Mutations in a minibinder against a Weeksellaceae lumazine-binding protein

The target is a lumazine-binding protein from Weeksellaceae, or possibly one domain of it.

Target sequence: MKNNFIYTLLLLLCSFGFFNAQTAEDKKEVSVAVTDILKGFQTKNGDLMNKYVNETYGVGVLFTSSSDLGFVSNEDVDFSMPLGYIKKAWNIRNQFPIEFDTAFEYDLKNKKWKKEGLSVQFNSNVVNDYADKFSELYAVKDQPIFKINSDPKNVVFITLAENSKENAPVNGFRFVMTKIDGKWFLTFIDVTEYDAE

Starting minibinder sequence: MTKAELKAKKKALLKAFYLEVEAILKKYKLKPHLGPFFPAKDPESVQAPKVKSFPPNPEADEEIEKAAESYKKKLKEILKEAEES

In silico complex, binder last:
């Protein structure tokens, strides 16, 4: 009886250790990129963000358009693009320390984040979740930018959970980086509205 | 043509299309309704960004469609030129 509890506890400890096994090099590279990308958003500096855009895959933008979920694939970030899906820089007011592998919770009823912060979540399934949501309307899984993000081991999800009246109904900023040929690239920007209804 | 030249031509063409759509929507005092868009990789699969007027206006949407046809034609020409180089 005691041996089964010990094995259960050891499996839990191994799971925590494995879950935290992301290399220090990956964390360092992604942290530098996250800082630059957020600064690019704050200052409408597409060139700062485009340092991290892959020439082959470009960058995908998810957005809400007239209550519908939309998507566009671009070759780079350009805040001057007309009708720009990311034309408006988000008013990012706070500089939060990065919290690795921590999910923040959005309260849909109260239309706000329960806790504010900056999350970097490795081994993320977020792009597969995007693809599933779109598959009800469009066949997106065969597109290269979705395929390169299909293995969660190569995918990191970044969430800036910041409550902002000026950015409503988009109450936060989210983006995806992907490890491609040993280097981390910006592949998705998510400016969808949490409370579009 | 080089990869950089192709990228610049495609970007300039897309920007010109969106400027034209923005002008049409402003003329009618309408908002855009934007759908999904995946840029074509070859001349046979050329598509334009899906843009409609909101609220729906058939006259504005007809002008947008004409702009979309012009964009598709020009993009097809650019992609064919790139294949030949």
């Amino acid at each position: 009886m005691k041996n089964n509890f010990i094995y259960t506890l050891l499996l839990l400890l191994c799971s925590f250790g494995f879950f935290n096994a992301q290399t220090a090099e990956d964390k360092k590279e992604v942290s530098v990129a996250v800082t630059d990308i957020l600064k690019g958003f704050q200052t409408k500096n597409g060139d700062l963000m485009n340092k991290y855009v892959n020439e082959t895959y470009g960058v995908g933008v998810l957005f809400t358009s007239s209550s519908d979920l939309g998507f566009v694939s671009n070759e780079d970030v350009d805040f001057s693009m007309p009708l720009g899906y990311i034309k408006k820089a988000w008013n990012i007011r706070n500089q939060f320390p990065i919290e690795f592998d921590t999910a923040f919770e959005y309260d849909l009823k109260n239309k706000k984040w329960k806790k504010e912060g900056l999350s970097v979540q490795f081994n993320s399934n977020v792009v597969n979740d995007y693809a599933d949501k779109f598959s009800e309307l469009y066949a997106v899984k065969d597109q290269p930018i979705f395929k390169i993000n299909s293995d969660p081991k190569n995918v990191v999800f970044i969430t800036l959970a910041e409550n902002s009246k000026e950015n409503a109904p988009v109450n936060g900023f989210r983006f995806v980086m992907t490890k491609i040929d040993g280097k981390w690239f910006l592949t998705f920007i998510d400016v969808t509205e949490y409370d579009a209804e | 043509m080089t990869k950089a030249e192709l990228k610049a031509k495609k970007k300039a063409l897309l920007k010109a299309f969106y400027l034209e759509v923005e002008a049409i929507l402003k003329k009618y005092k309408l908002k855009p309704h934007l759908g999904p868009f995946f840029p074509a990789k070859d001349p046979e699969s050329v598509q334009a960004p899906k843009v409609k007027s909101f609220p729906p206006n058939p006259e504005a949407d007809e002008e947008i469609e004409k702009a979309a046809e012009s964009y598709k034609k020009k993009l097809k020409e650019i992609l064919k030129e790139a294949e030949e180089s």

Nothing here rests on binding measurements, and every structure and effect is a computed prediction.

The first design introduces K11I into the starting sequence, which serves as the current lead. Binder Lys11, in the first helix, forms salt bridges with target Asp76 and Asp78. Predicted binding is essentially unchanged, and the mutation is not kept. Isoleucine only grazes these aspartates and target Met81. The lost salt bridges may be worth little on balance, as is common for charges that water can also solvate.

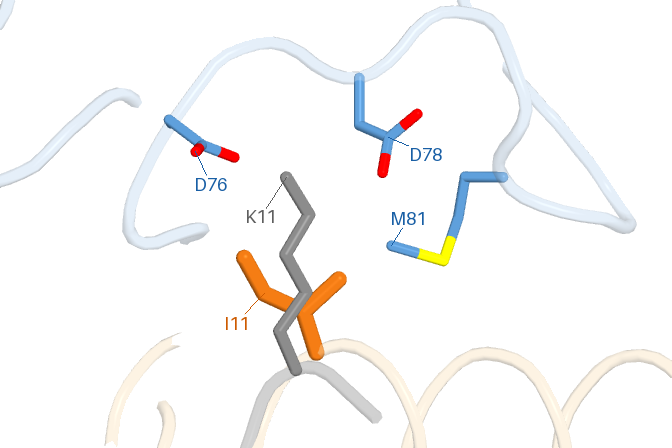
K11I beside target Asp76, Asp78 and Met81, with the old side chain in gray, the new one in orange and target residues in blue. Throughout, dashed lines are the polar contacts of just the one model drawn; only those that persist from model to model count as bonds in the text.

H33Y alters the binder's first strand, where His33 rests against target Asp68. The modelled interaction is about as strong as before, and the current lead stands. Tyrosine contacts target Ser65 and Asp68 and forms a hydrogen bond to the latter, which perhaps only repays the cost of displacing water from the carboxylate.

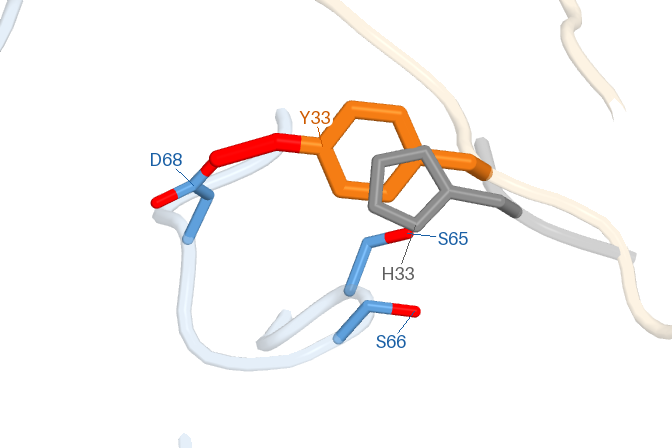
H33Y with target Ser65, Ser66 and Asp68.

In the loop after that strand, F38L replaces a binder phenylalanine that lies against target Phe71, Val140 and Gln143. The predicted effect is neutral, so Phe38 stays. Leucine still reaches Phe71 and Gln143 but not Val140, suggesting that a smaller hydrophobic side chain can cover enough of this patch.

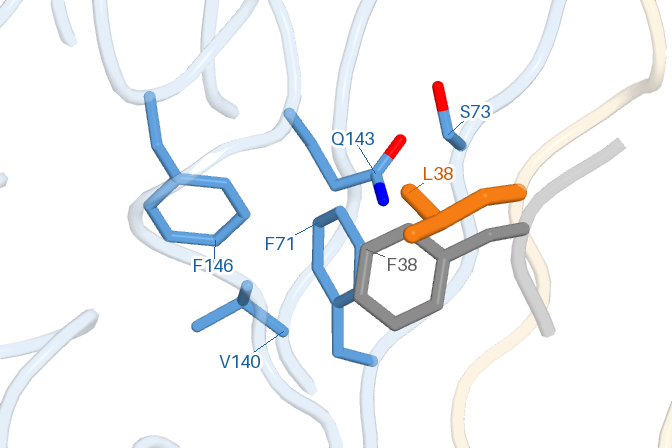
F38L among target Phe71, Ser73, Val140, Gln143 and Phe146.

The next design carries F37L. Binder Phe37, in the first strand, makes backbone-to-backbone hydrogen bonds with target Phe71 and Ser73 and touches Val72 between them. Binding is predicted to stay much the same, and the mutation is set aside. Leucine preserves all of these contacts, as might be expected where pairing with a target strand depends mainly on the backbone.

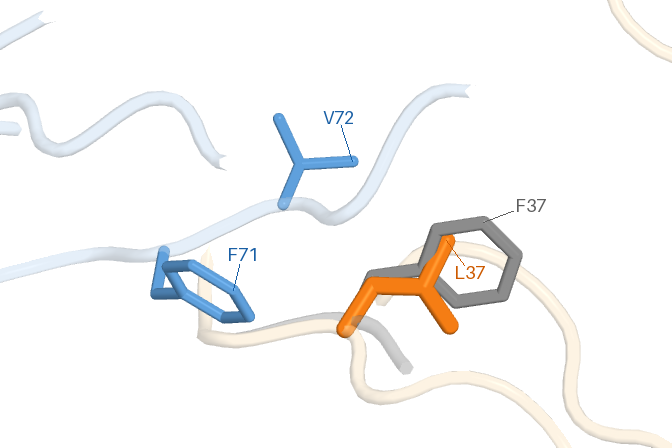
F37L next to target Phe71 and Val72.

F37V puts a shorter, beta-branched residue at the same binder position, in place of the phenylalanine paired with target Phe71 to Ser73. The modelled interaction holds level, leaving the current lead in place. Valine keeps the Val72 contact and the backbone bond to Ser73, though not the one to Phe71. Taken with the leucine result, this suggests that the aromatic ring is dispensable here.

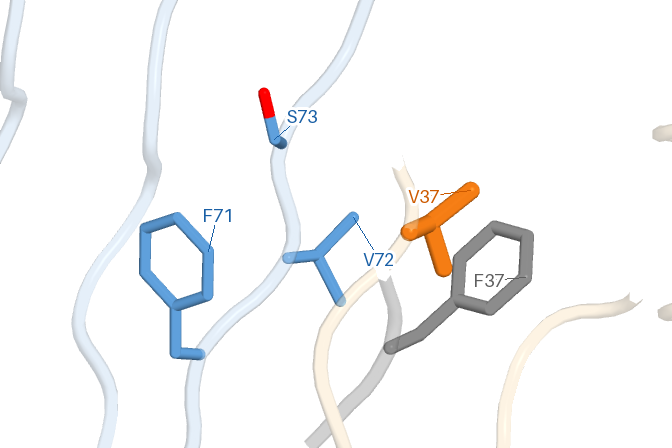
F37V along target Phe71, Val72 and Ser73.

Y18I changes the first helix, where binder Tyr18 lies against target Met81, Pro82, Leu83 and Tyr85 and hydrogen bonds to Tyr85. Predicted binding shows no clear change, and the mutation is not adopted. Isoleucine touches only Pro82 and Leu83, while binder Pro36 gains contact with target Val140. Nonpolar contact with this target loop may matter more than the tyrosine's hydrogen bond.

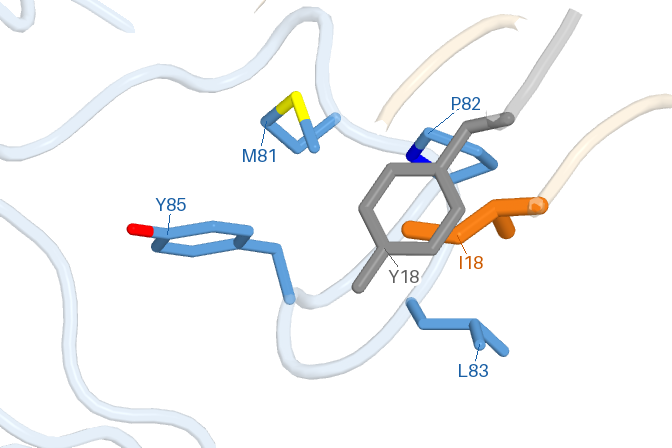
Y18I with target Met81, Pro82, Leu83 and Tyr85.

K41V replaces binder Lys41, a loop residue with no persistent contact with the target. The predicted effect is neutral, and lysine is retained. Valine also fails to engage the target, which probably explains why exchanging a charge for a hydrophobic group matters so little.

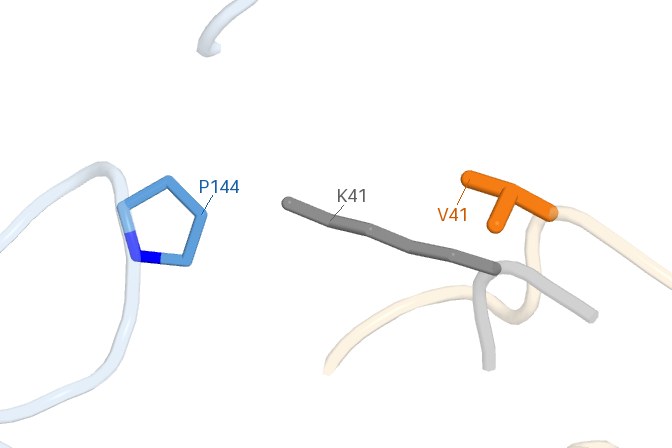
K41V and target Pro144.

In the first helix, K10R exchanges one basic residue for another where binder Lys10 forms a salt bridge with target Glu75. The modelled interaction is comparable to that of the current lead, which stays as it is. Arginine makes the same salt bridge, and binder Pro36 picks up target Val140. Either positive side chain appears to satisfy the glutamate.

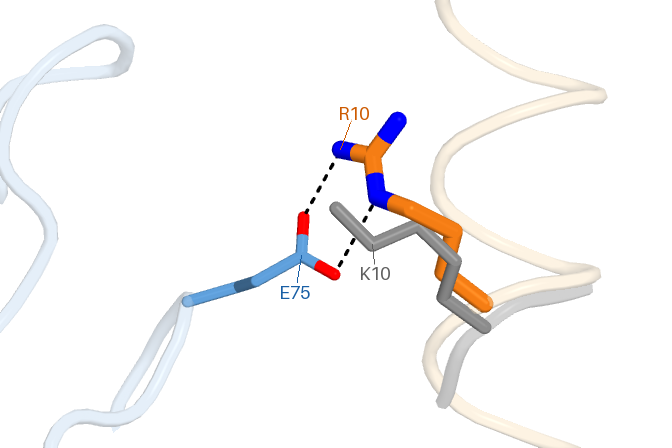
K10R with target Glu75.

H33K returns to the binder histidine that rests against target Asp68. The mutation is predicted to improve binding, and this design becomes the current lead. Lysine keeps the contact and adds a salt bridge to Asp68, while binder Lys41 gains a hydrogen bond to the backbone of target Thr56. Histidine is mostly uncharged at neutral pH, and tyrosine's hydrogen bond brought no benefit, so a full positive charge opposite the aspartate is the likely advantage.

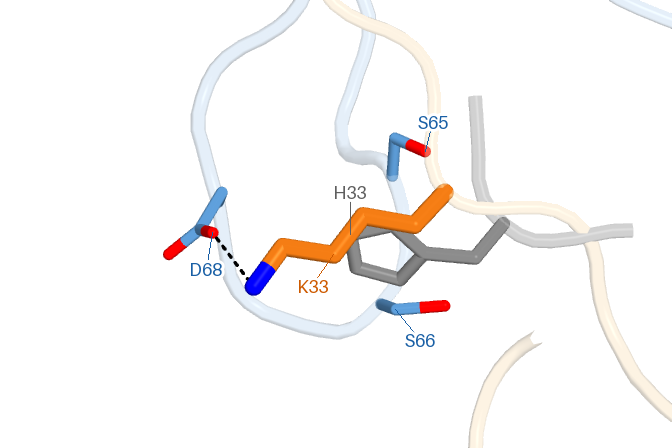
H33K with target Ser65, Ser66 and Asp68.

With Lys33 carried forward, the next design adds K15F in the first helix. In the current lead, binder Lys15 forms a salt bridge with target Asp78, hydrogen bonds to Ser80 and lies along Met81 and Pro82. The modelled interaction gets weaker, and the mutation is dropped. Phenylalanine maintains the contacts with Met81 and Pro82 but loses the polar ones. Lysine probably suits this mixed surface because it offers both a hydrocarbon stem and a charged tip.

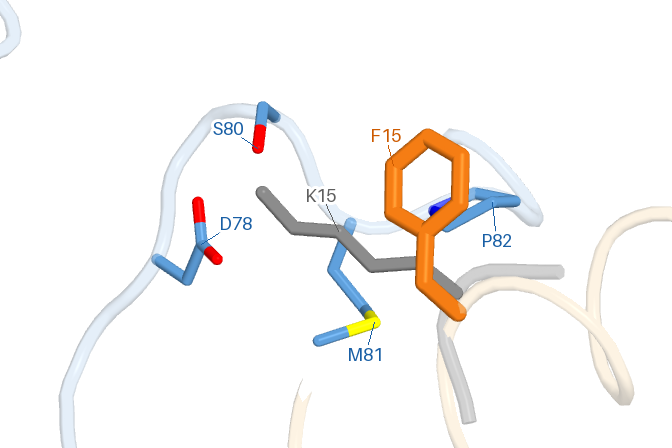
K15F beside target Asp78, Ser80, Met81 and Pro82.

F38N places a small polar residue in the binder loop, where Phe38 now contacts target Phe71, Ser73, Val140, Gln143 and Phe146. The predicted effect is strongly negative, so the current lead is kept. Asparagine hydrogen bonds to Ser73 and Gln143 but gives up the hydrophobic contacts. Elsewhere, binder Pro36 loses target Phe134 and binder Lys41 loses target Thr56, although binder Val21 gains target Leu83. Since leucine was tolerated in the starting sequence, this patch seems to need nonpolar coverage, for which the new hydrogen bonds are a poor substitute.

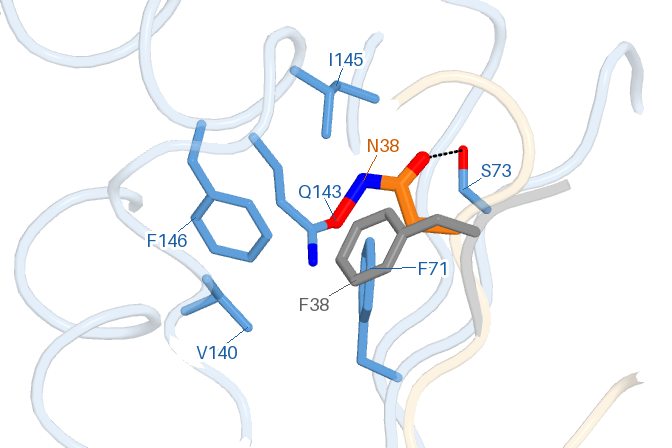
F38N among target Phe71, Ser73, Val140, Gln143, Ile145 and Phe146.

Y18R replaces the binder tyrosine that, in the current lead, touches target Met81, Pro82 and Leu83. Predicted binding is about the same, and the mutation is not carried forward. Arginine keeps those contacts and hydrogen bonds to target Asn74 and to the backbone of Ser73, Pro82 and Leu83. The binder also shifts on the target: among other changes, its Leu34 trades target Phe63 for Tyr138, and its Pro32 loses a backbone hydrogen bond to target Ser66. The gains and losses may simply cancel.

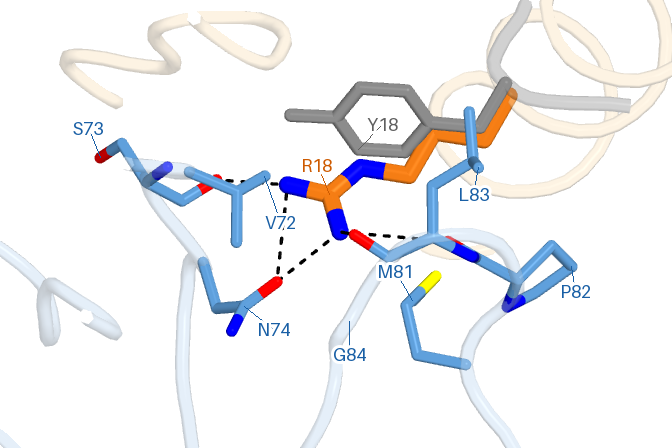
Y18R, with the old binder laid onto the new pose, beside target Val72 to Asn74 and Met81 to Gly84.

K3N/K15Y/Y18P/L19F changes several positions in the first helix. Binder Lys3 has no lasting target contact, Lys15 engages target Asp78 and Ser80 to Pro82, and binder Tyr18 and Leu19 lie against the target loop around Pro82. The combination is predicted to impair binding severely and is discarded. The binder can no longer be placed reliably on the target, so there are no new contacts to interpret. Proline may disrupt the helix, and losing Lys15 was already unfavorable, but no single mutation can be assigned the blame.

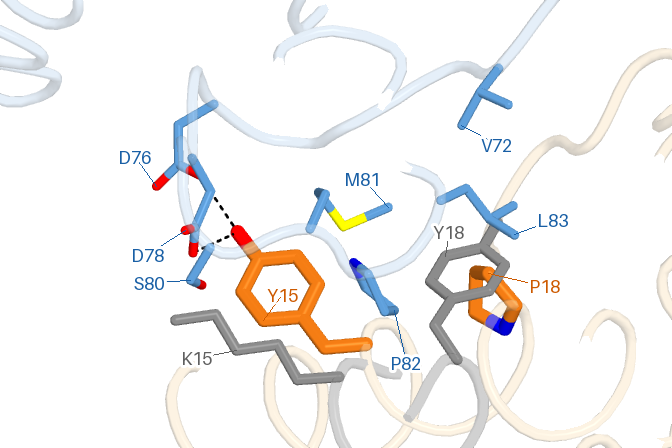
K15Y and Y18P with target Val72, Asp76, Asp78 and Ser80 to Leu83.

Y18F removes just the hydroxyl from binder Tyr18, which sits against target Met81, Pro82 and Leu83. The modelled interaction gets stronger, and this design, carrying H33K/Y18F, becomes the current lead. Phenylalanine contacts Pro82 and Leu83. Binder Lys15, Pro32 and Lys33 gain contact with target Ser80, Leu83 and Ser66, respectively, while binder Lys15 and Glu22 lose contact with target Pro82 and Leu83. These exchanges do not clearly explain the result. As isoleucine and arginine gave no gain, the loop may prefer a flat ring with no polar group to desolvate.

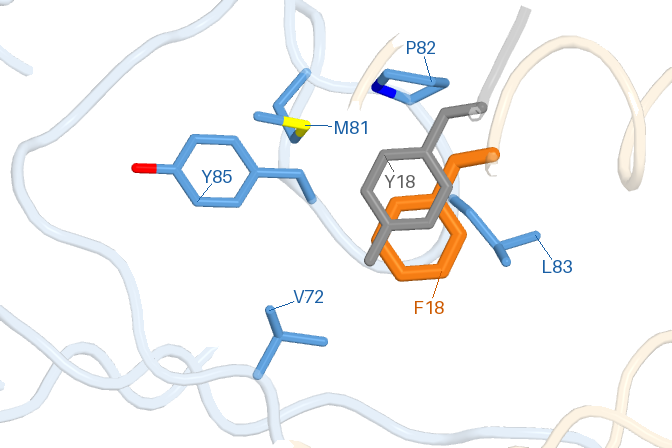
Y18F with target Val72, Met81, Pro82, Leu83 and Tyr85.

A67V falls in the binder's second helix, where Ala67 makes no sustained contact with the target. The predicted effect is neutral, and alanine stays. Valine is likewise away from the interface, and its extra bulk is apparently tolerated.

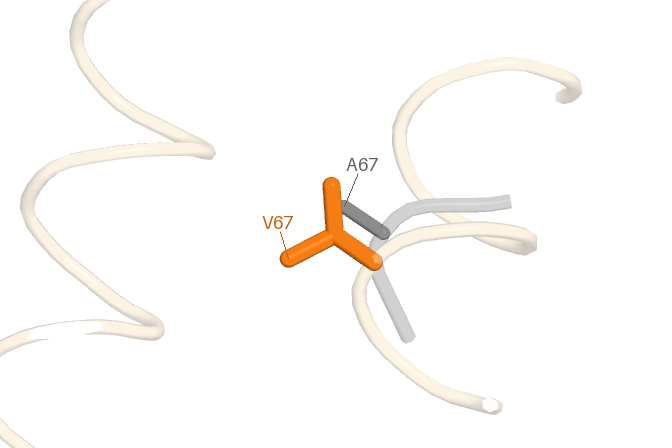
A67V, with no target residue close enough to be drawn.

D42N removes the charge of binder Asp42, a loop residue with no stable partner on the target. Predicted binding hardly moves, and the current lead is unchanged. Asparagine finds no partner either, so this charge seems to matter little to the interface.

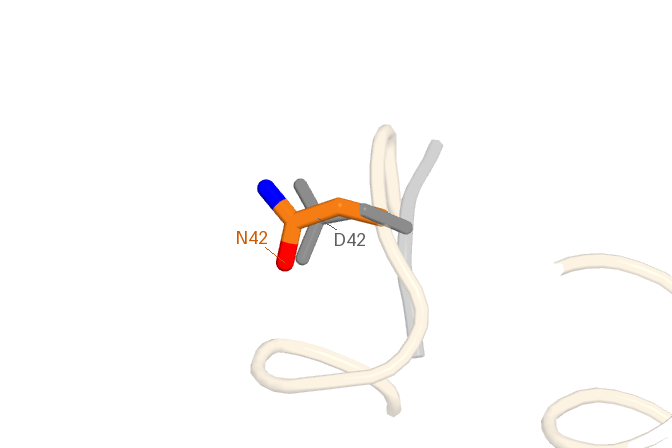
D42N, with no target residue near enough to show.

Another design combines K10R/P36V/F54D/Y71F. Binder Lys10 pairs with target Glu75, and binder Pro36, in the first strand, contacts target Phe71, Phe134, Tyr138 and Val140. Binder Phe54, in the second strand, touches target Ser66, while binder Tyr71, in the second helix, has no regular target contact. The predicted effect is positive, and the whole set is kept. Arg10 retains the salt bridge and also lies against Glu75, Val36 contacts Phe134 and Tyr138, Asp54 hydrogen bonds to Ser66, and the binder's new Phe71 stays out of contact.

Around these mutations, binder Lys11, Phe18 and Glu22 gain contact with target Glu75, Met81 and Leu83, respectively. Binder Glu22 loses a salt bridge to target Lys87, binder Pro32 its backbone bond to target Ser66, and binder Phe38 its contact with target Ser73. A polar partner for Ser66 and the strand preference of valine are both plausible benefits. K10R alone was neutral in the starting sequence, but the individual contributions here cannot be separated.

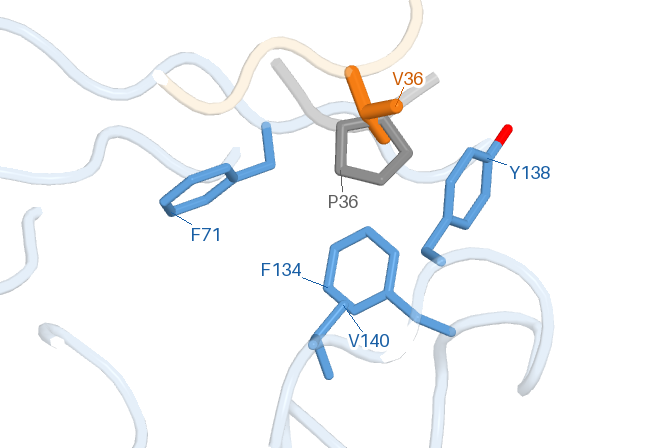
P36V among target Phe71, Phe134, Tyr138 and Val140.

This design, K10R/Y18F/H33K/P36V/F54D/Y71F relative to the start, is the best overall. Its predicted binding is far better than that of the starting minibinder, and its interface is modelled with confidence.

Final sequence: MTKAELKAKRKALLKAFFLEVEAILKKYKLKPKLGVFFPAKDPESVQAPKVKSDPPNPEADEEIEKAAESFKKKLKEILKEAEES

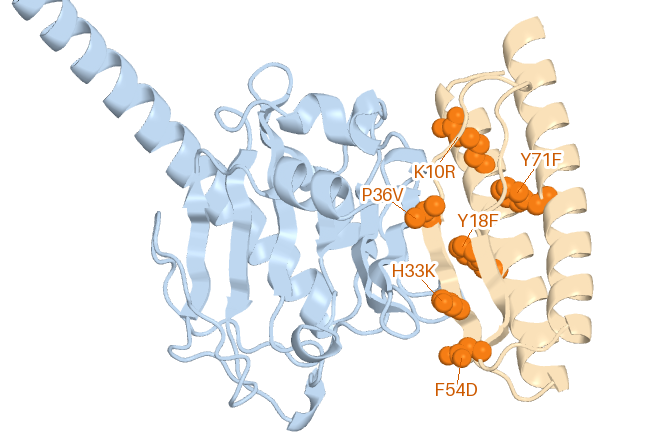
The whole final complex, with the target in pale blue, the binder in pale orange and side chains that differ from the start as orange spheres.

Against this target, the predictions favor a binder that pairs a strand with target Phe71 to Ser73, through the backbone of its Gly35 and Phe37, and surrounds that pairing with hydrophobic side chains. Binder position 37 accepts phenylalanine, leucine or valine. Position 38 needs a nonpolar group, phenylalanine or leucine, for the patch around target Phe71, Val140 and Phe146, and position 18 does best with phenylalanine against the target loop from Met81 to Tyr85. Binder Leu34 adds contact with target Phe63, Val72 and Tyr85, and binder Val36 with target Phe134 and Tyr138, though neither position was varied alone.

Around this core, the predictions favor positive charges facing the target's acidic residues, most clearly binder Lys33 at target Asp68 and binder Lys15 at target Asp78 and Ser80. Binder position 10 takes lysine or arginine, the charge at position 11 appears dispensable, and Asp54 opposite target Ser66 is supported only as part of a combination. The changes to avoid are a small polar residue at position 38, an aromatic replacement for Lys15 and, probably, proline within the contacting helix. Single mutations at positions that do not touch the target offer no predicted gain.